Tuning a nanobody against a BON domain

The nanobody covers a patch of a BON domain-containing protein where a helix, a loop and neighboring strands meet, a surface that mixes charged and hydrophobic side chains. All structures and binding effects here are computed, not measured, and may be mistaken.

Target: MFPLTPWAYPAERYYYGWWGQPVTIEPTDGEIKSRIVDQLRGNPHTKDSDIKVDVKQHVVILGGEVPSWVAKRAAGDDAWDTEGVVDVSNQLQIRQDA

Starting nanobody: QVQLQESGGGLVQAGGSLRLSCAVSGSGFSDLNVDWYRQAPGKQRELVASLYHSGRTNYADSVKGRFTITRDNAKNTVYLQMNSLKPEDTAVYYCHAELVYYYDFDDDNHYWGQGTQVTVSS

Predicted complex (target, then binder):
């Protein structure tokens, strides 16, 4: 059962340094917020809406107003799709005014 | 931080026009809702016009058709064009801004200018 490895492969693949690190660092609340904002700016369902975004301990809080349920769901989906998010509190109100 | 500086106020005769400017300092200008408020002596401060980051606008009934709020993204400035001015428009006009995307629910998120006097003589 002895492996026939004539020599050890390069340590760089299993030893990380300042670059090539194999471990992904968890995003901060600020990084999560920025990623969600980028998604909302690019999403045709949400880009024209008054959406406020906050992130606390990896929980996303969405507030403000959207014109439709489709927009509210799109904003929530963008938040949930963001790496590091552990929960989403979607408090968006659907605008009913004239 | 966001800082607001109003300009363009002054004395004008009834029927005249003025354009107020609100210069916004700092990054994130396009992520702000910007409003104009006014306060006449002895009265409560009232909303005059709103410009949402989306471009949507809203106006108080007393100014509809006479006032227009616009923005210039190249200059980071919001304007209030005031036409057909009446003595009732005499007030201190305040620029106000609110963050949208980078909102912090534990913070104030609201920014005010110092105000500019508009006086309309008959």
């Amino acid at each position: 059962m002895f492996p026939l490895t004539p020599w050890a492969y390069p340590a760089e693949r299993y030893y990380y340094g300042w670059w090539g690190q194999p471990v992904t660092i968890e995003p901060t609340d600020g990084e999560i917020k920025s990623r969600i904002v980028d998604q909302l700016r690019g999403n045709p369902h949400t880009k024209d809406s008054d959406i406020k975004v906050d992130v606390k301990q990896h929980v996303v809080i969405l507030g403000g107003e959207v014109p439709s349920w489709v927009a509210k769901r799109a904003a929530g989906d963008d938040a949930w799709d963001t790496e590091g998010v552990v929960d989403v509190s979607n408090q968006l109100q659907i605008r009913q005014d004239a | 931080q966001v800082q607001l500086q109003e300009s363009g106020g002054g004395l004008v005769q009834a029927g005249g026009s003025l354009r107020l400017s609100c210069a916004v300092s700092g990054s994130g200008f396009s992520d702000l809702n910007v409003d104009w408020y006014r306060q006449a002596p002895g009265k409560q401060r009232e909303l005059v016009a709103s410009l949402y980051h989306s471009g949507r606008t809203n106006y108080a009934d007393s100014v509809k058709g006479r006032f227009t709020i616009t923005r210039d993204n190249a200059k980071n400035t919001v304007y209030l064009q005031m036409n057909s001015l009446k003595p009732e428009d005499t007030a201190v006009y305040y620029c106000h801004a609110e963050l949208v995307y980078y909102y912090d629910f534990d913070d104030d998120n609201h920014y005010w200018g110092q105000g500019t006097q508009v006086t309309v003589s008959s």

Numbering is sequential along each chain, not an antibody scheme. Each mutant alters the running best, initially the starting nanobody, and is compared with it.

1. What does D104N do in CDR3? Prediction: affinity falls. The binder's Asp104 sits near the like-charged target Asp54 but forms a salt bridge with target Lys56. The mutant has no reliable pose, so losing the bridge may cost more than easing the repulsion gains.

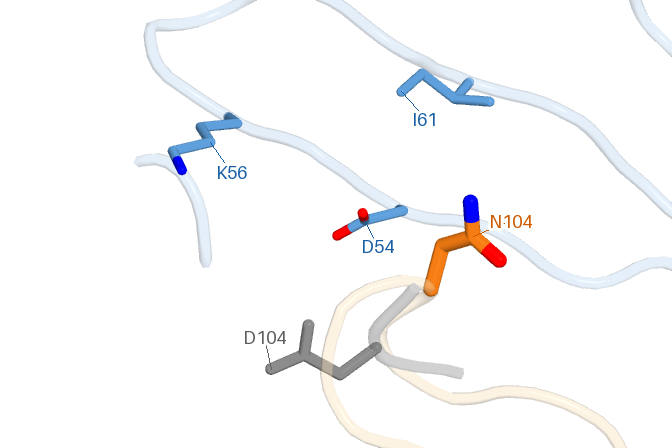
D104N beside target Asp54, Lys56 and Ile61, with the old side chain gray, the new one orange and the target blue. In every panel, a dashed line is a polar contact in that particular model; the description keeps to bonds found in a majority of the models.

2. How does S54Y/Y101F fare? Prediction: it is inferior by the score. In CDR2, Ser54 rests against target Asp48, while CDR3's Tyr101 lies on target Val37 and Arg41. With no convincing placement, the added bulk and the missing hydroxyl are both suspects.

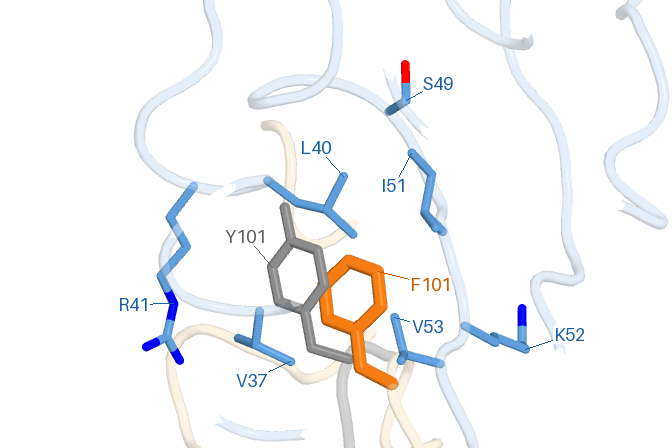
Y101F overlaid on the earlier pose, near target Val37, Leu40 and Arg41.

3. What about Y101H/Y102I? Prediction: the modelled interaction gets weaker. Both binder tyrosines lean on the target helix, Tyr102 at Lys33 and Val37. Smaller side chains may cover it less well, though the new pose is uncertain.

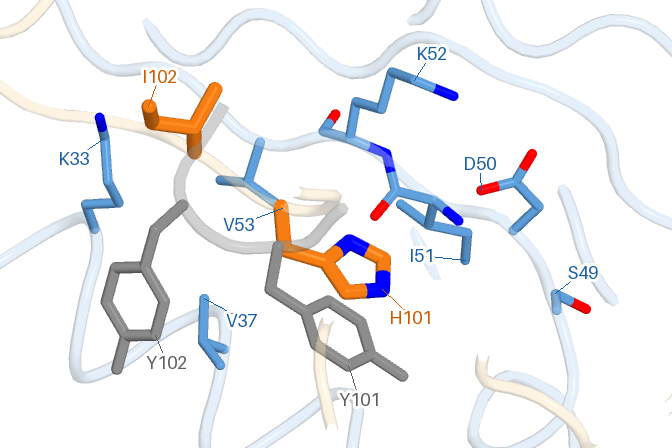
Y101H/Y102I overlaid on the earlier pose, near target Lys33, Val37 and Val53.

4. And L99F/Y103T, also in CDR3? Prediction: the pair is computed to be unfavorable. The binder's Leu99 only grazes target Lys52, whereas Tyr103 presses against it and makes backbone hydrogen bonds to target Lys33 and Val53. No dependable pose emerges to explain the loss.

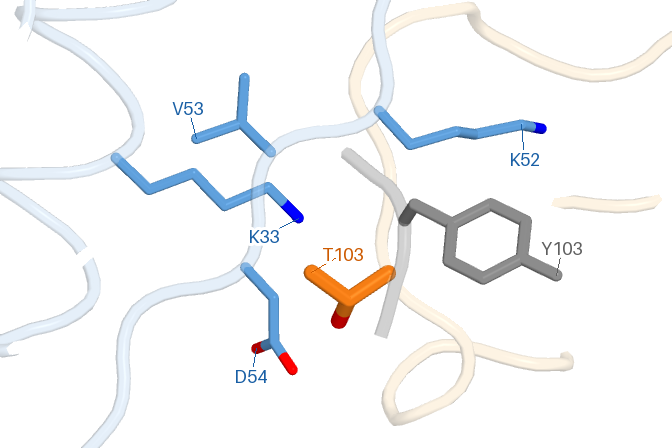
Y103T with target Lys33, Lys52, Val53 and Asp54.

5. Where does H53A/L99V/Y103W lead? Prediction: it is less likely to bind, by the model. Alanine cannot make the hydrogen bond from CDR2's His53 to the backbone of target Ser49. With two CDR3 changes alongside and an unsettled pose, the cause stays open.

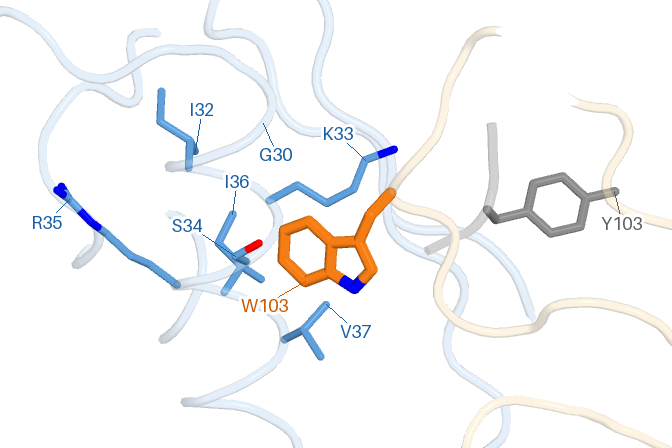
Y103W overlaid on the earlier pose, near target Lys33, Ser34 and Val37.

6. What happens with Y101W/Y103V/D104N? Prediction: affinity rises sharply, making this the running best. The binder's Trp101 keeps the contacts with target Val37 and Arg41, reaches Leu40, Lys47 and Ile51, and adds a backbone hydrogen bond to Ile51. Its larger ring appears to fit between helix and strand.

The binder's Val103 preserves the tyrosine's contacts, Asn104 hydrogen-bonds to target Lys56, and Phe105 now touches target Lys52. Since D104N alone is unfavorable, the gain presumably needs one or both of its companions.

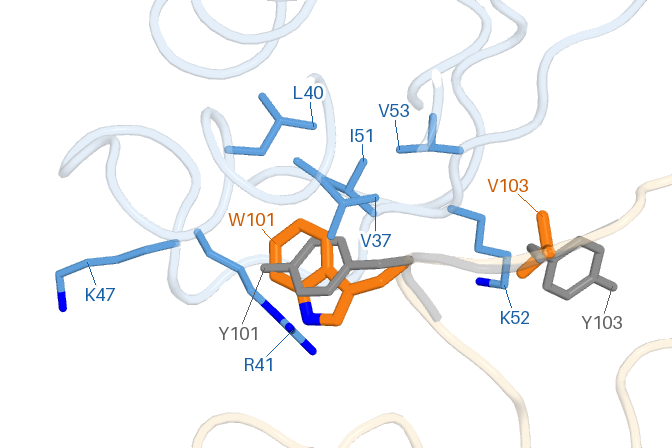
Y101W/Y103V among target Val37, Leu40, Arg41, Lys47, Ile51 and Lys52.

7. How does Y52T/S54K/V103I compare? Prediction: it is far inferior by the score. The binder gives up the Tyr52 ring lying on target Asp50, puts lysine where Ser54 meets target Asp48, and enlarges Val103. Lysine might seem suited to these acids, but no trustworthy pose results.

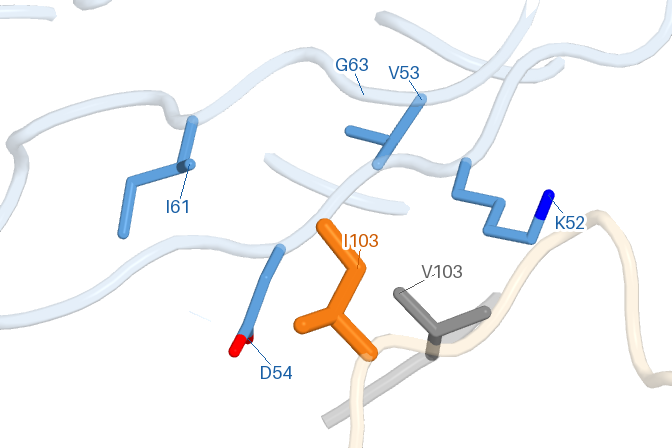
V103I overlaid on the earlier pose, near target Lys52, Val53 and Asp54.

8. What comes of N33G/S54Q? Prediction: the modelled interaction gets much weaker. Glycine removes the hydrogen bond from CDR1's Asn33 to target Asp50 and may loosen the binder's loop. The pose is too doubtful to separate that from the longer side chain at 54.

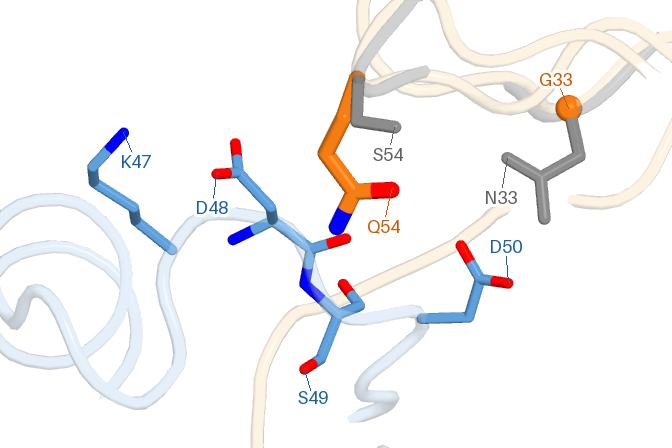
N33G/S54Q overlaid on the earlier pose, near target Asp48, Ser49 and Asp50.

9. What if two charges go, in D31N/R56N? Prediction: affinity drops steeply. Replacing CDR2's Arg56 should relieve repulsion from target Arg95, but replacing CDR1's Asp31 forfeits a salt bridge with target Arg41. The bridge may matter more, although the model cannot place this mutant securely.

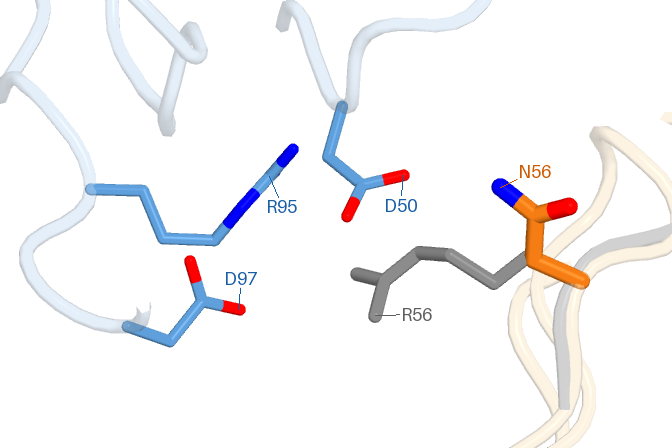
R56N overlaid on the earlier pose, near target Asp50, Arg95 and Asp97.

10. What does one hydroxyl do, in F105Y? Prediction: it is computed to be strongly unfavorable. The binder's ring still lies on target Asp54 and Ile61 but leaves Lys52, and the binder's His53 loses a hydrogen bond to target Asp50. The polar tip probably suits this spot poorly and shifts the fit.

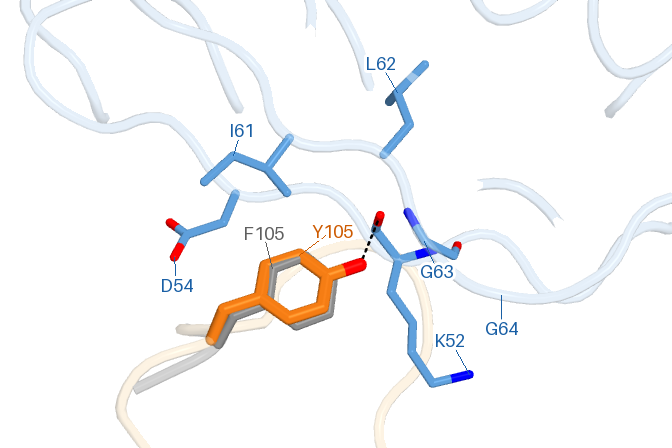
F105Y with target Lys52, Asp54, Ile61 and Gly63.

11. How about V103Q/F105L? Prediction: binding is much less likely, by the model. The binder's Val103 and Phe105 both contact target Lys52. A polar glutamine and a smaller leucine may cover its hydrocarbon stem poorly, but there is no firm pose to check.

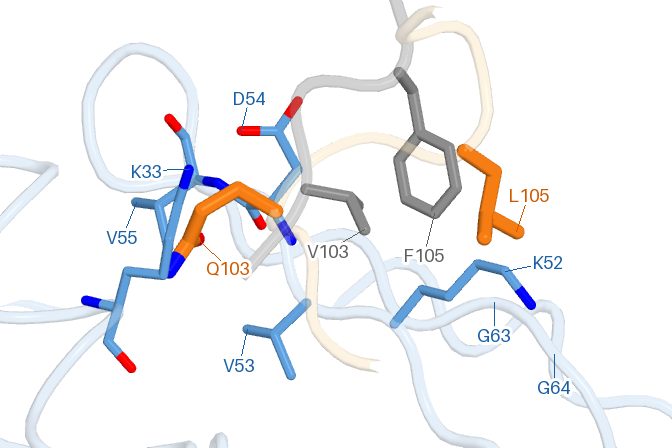
V103Q/F105L overlaid on the earlier pose, near target Lys52, Val53 and Asp54.

12. What follows from Y52K/Y102H? Prediction: it is superior by the score and becomes the running best. The binder's new Lys52 forms a salt bridge with target Asp50, where tyrosine only packed. His102 keeps target Lys33 and Val37 but lets go of Ser34, and Val100 gains contact with the target's Lys52. Charge pairing is a plausible cause, though neither mutation is tested alone.

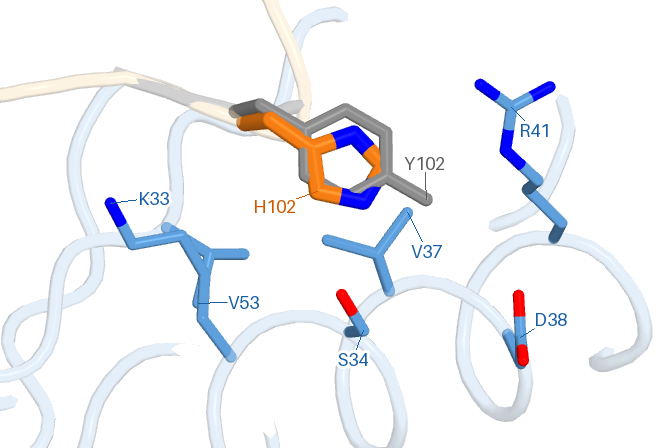
Y102H with target Lys33, Ser34 and Val37.

13. What is the effect of D31G/F105L? Prediction: affinity falls a long way. The binder loses both the acid paired with target Arg41 and the ring spanning target Lys52, Asp54 and Ile61. Either could be responsible, and the pose is unresolved.

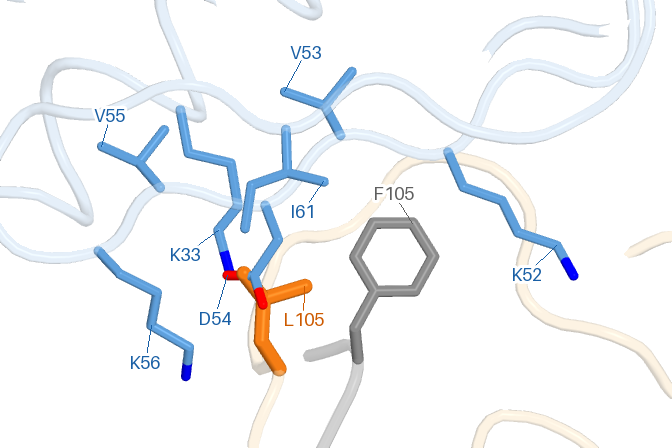
F105L overlaid on the earlier pose, near target Lys52, Asp54 and Ile61.

14. And D31K/V100P? Prediction: the pair is computed to be highly unfavorable. Lysine brings a positive charge to the position that paired with target Arg41. Proline replaces a valine touching target Lys52 and may distort CDR3. Without a credible pose, both explanations are guesses.

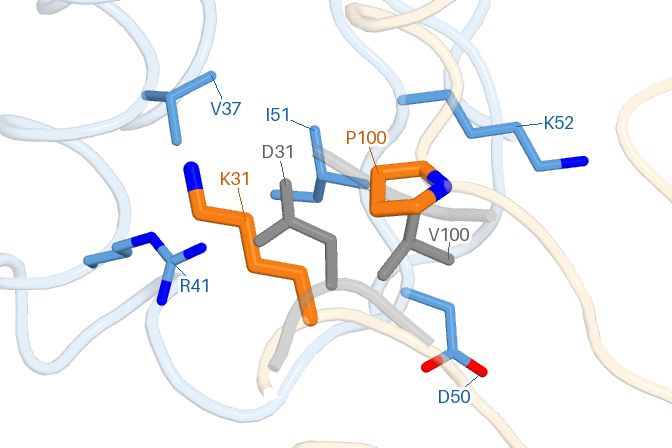
D31K/V100P overlaid on the earlier pose, near target Arg41, Asp50 and Lys52.

15. How does L99A/F105Y do? Prediction: the modelled interaction weakens greatly, with no clear pose. The binder's Leu99 has little contact to lose. Tyrosine at 105, where the ring meets target Ile61, is costly alone in mutant 10 and so is the likelier cause.

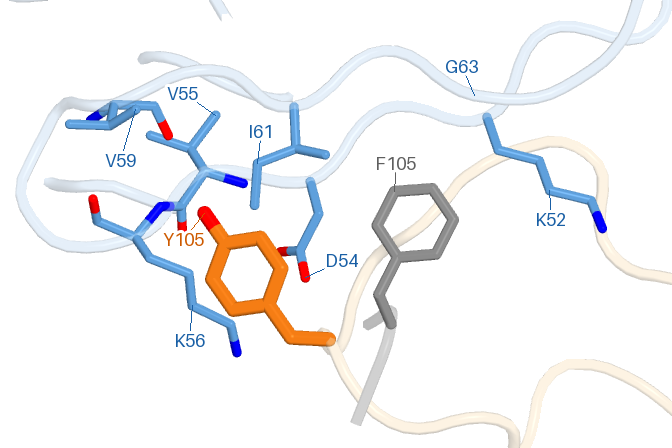
F105Y overlaid on the earlier pose, near target Lys52, Asp54 and Ile61.

16. What does S54N bring? Prediction: affinity rises, and this mutant takes over as the running best. Serine only rests on target Asp48, whereas asparagine hydrogen-bonds to both its side chain and its backbone. The binder's Arg56 also no longer sits near target Arg95. A short amide seems well matched here; tyrosine, lysine and glutamine appear only alongside other mutations.

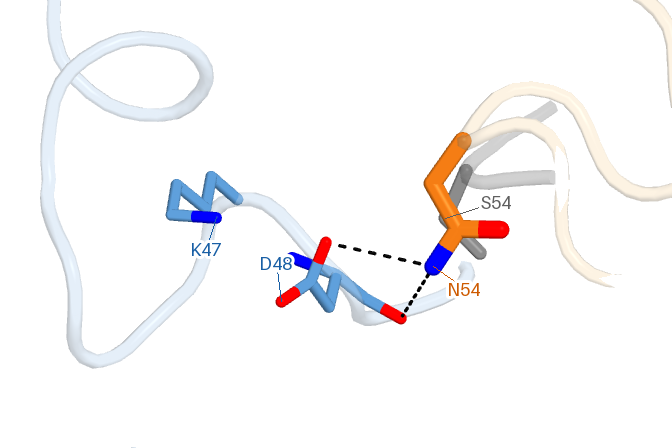
S54N beside target Lys47 and Asp48.

17. What about L99P/F105Y/D106G? Prediction: it is much inferior by the score. Besides repeating the tyrosine at 105, it removes the salt bridge from the binder's Asp106 to target Lys56. Proline and glycine may also reshape CDR3, but the pose is too unreliable to tell.

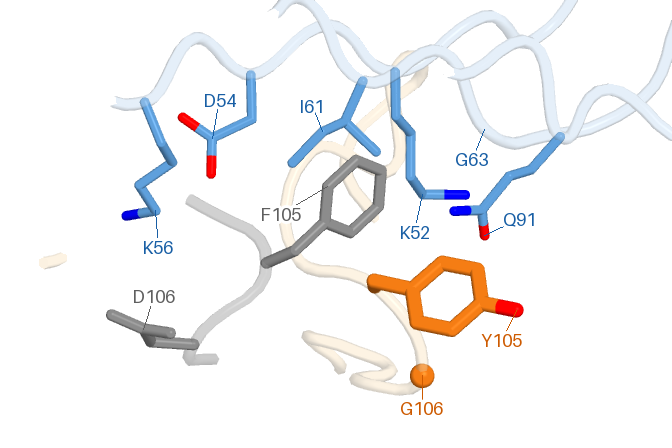
F105Y/D106G overlaid on the earlier pose, near target Asp54, Lys56 and Ile61.

18. What happens when W101Y/V103Y restores two original residues? Prediction: the modelled interaction gets far weaker. Both positions keep their backbone hydrogen bonds, but the binder's Tyr101 no longer packs against target Leu40, Lys47 or Ile51. The binder's His53 and Val100 lose contacts with target Asp50, and Asn54 loses a hydrogen bond to target Asp48. The contacts point to tryptophan as the more important residue, though the two change together.

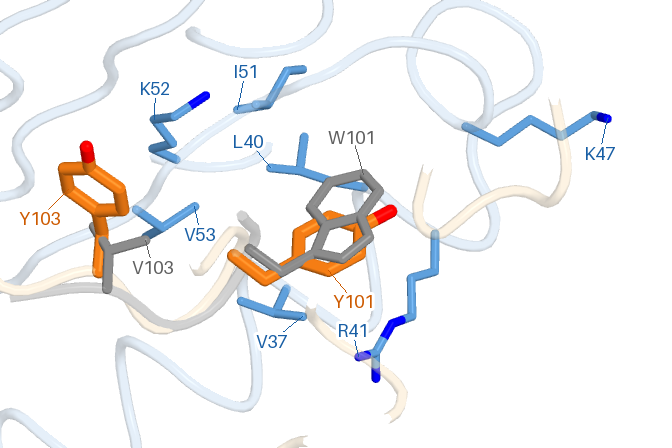
W101Y/V103Y among target Val37, Leu40, Arg41, Lys47, Ile51 and Lys52.

The best design overall is mutant 16, carrying Y52K/S54N/Y101W/Y102H/Y103V/D104N. It has a confidently modelled interface and is far superior to the start by the score.

Final nanobody: QVQLQESGGGLVQAGGSLRLSCAVSGSGFSDLNVDWYRQAPGKQRELVASLKHNGRTNYADSVKGRFTITRDNAKNTVYLQMNSLKPEDTAVYYCHAELVWHVNFDDDNHYWGQGTQVTVSS

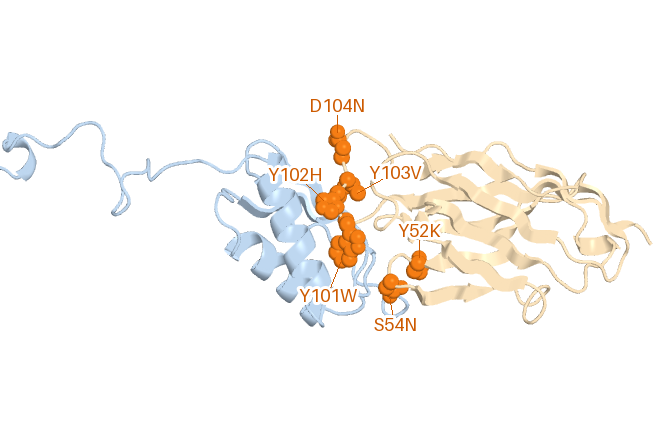
The final complex, with the target pale blue, the binder pale orange and the side chains changed from the start as orange spheres.

So what does this target want? The predictions favor a CDR3 whose backbone pairs with the target strand at Ile51 and Val53. They favor tryptophan at binder position 101, reaching target Val37, Leu40 and Ile51, together with a compact valine at 103. Phenylalanine at 105 covers target Lys52, Asp54 and Ile61, and histidine is accepted at 102 against the helix.

Around this core, the favored design matches polar partners. The binder's Asn33, Lys52 and His53 engage target Asp50, and its Asn54 engages target Asp48. Its acids Asp31, Glu98 and Asp106 pair with target Arg41, Lys52 and Lys56 respectively, with Asn104 also bonding to Lys56.

The predictions argue against tyrosine at binder position 105, and against D104N alone in the starting design. On less direct evidence, from combined mutations, they also discourage leucine at 105, losing the acid at 31, and putting proline or glycine at interface positions.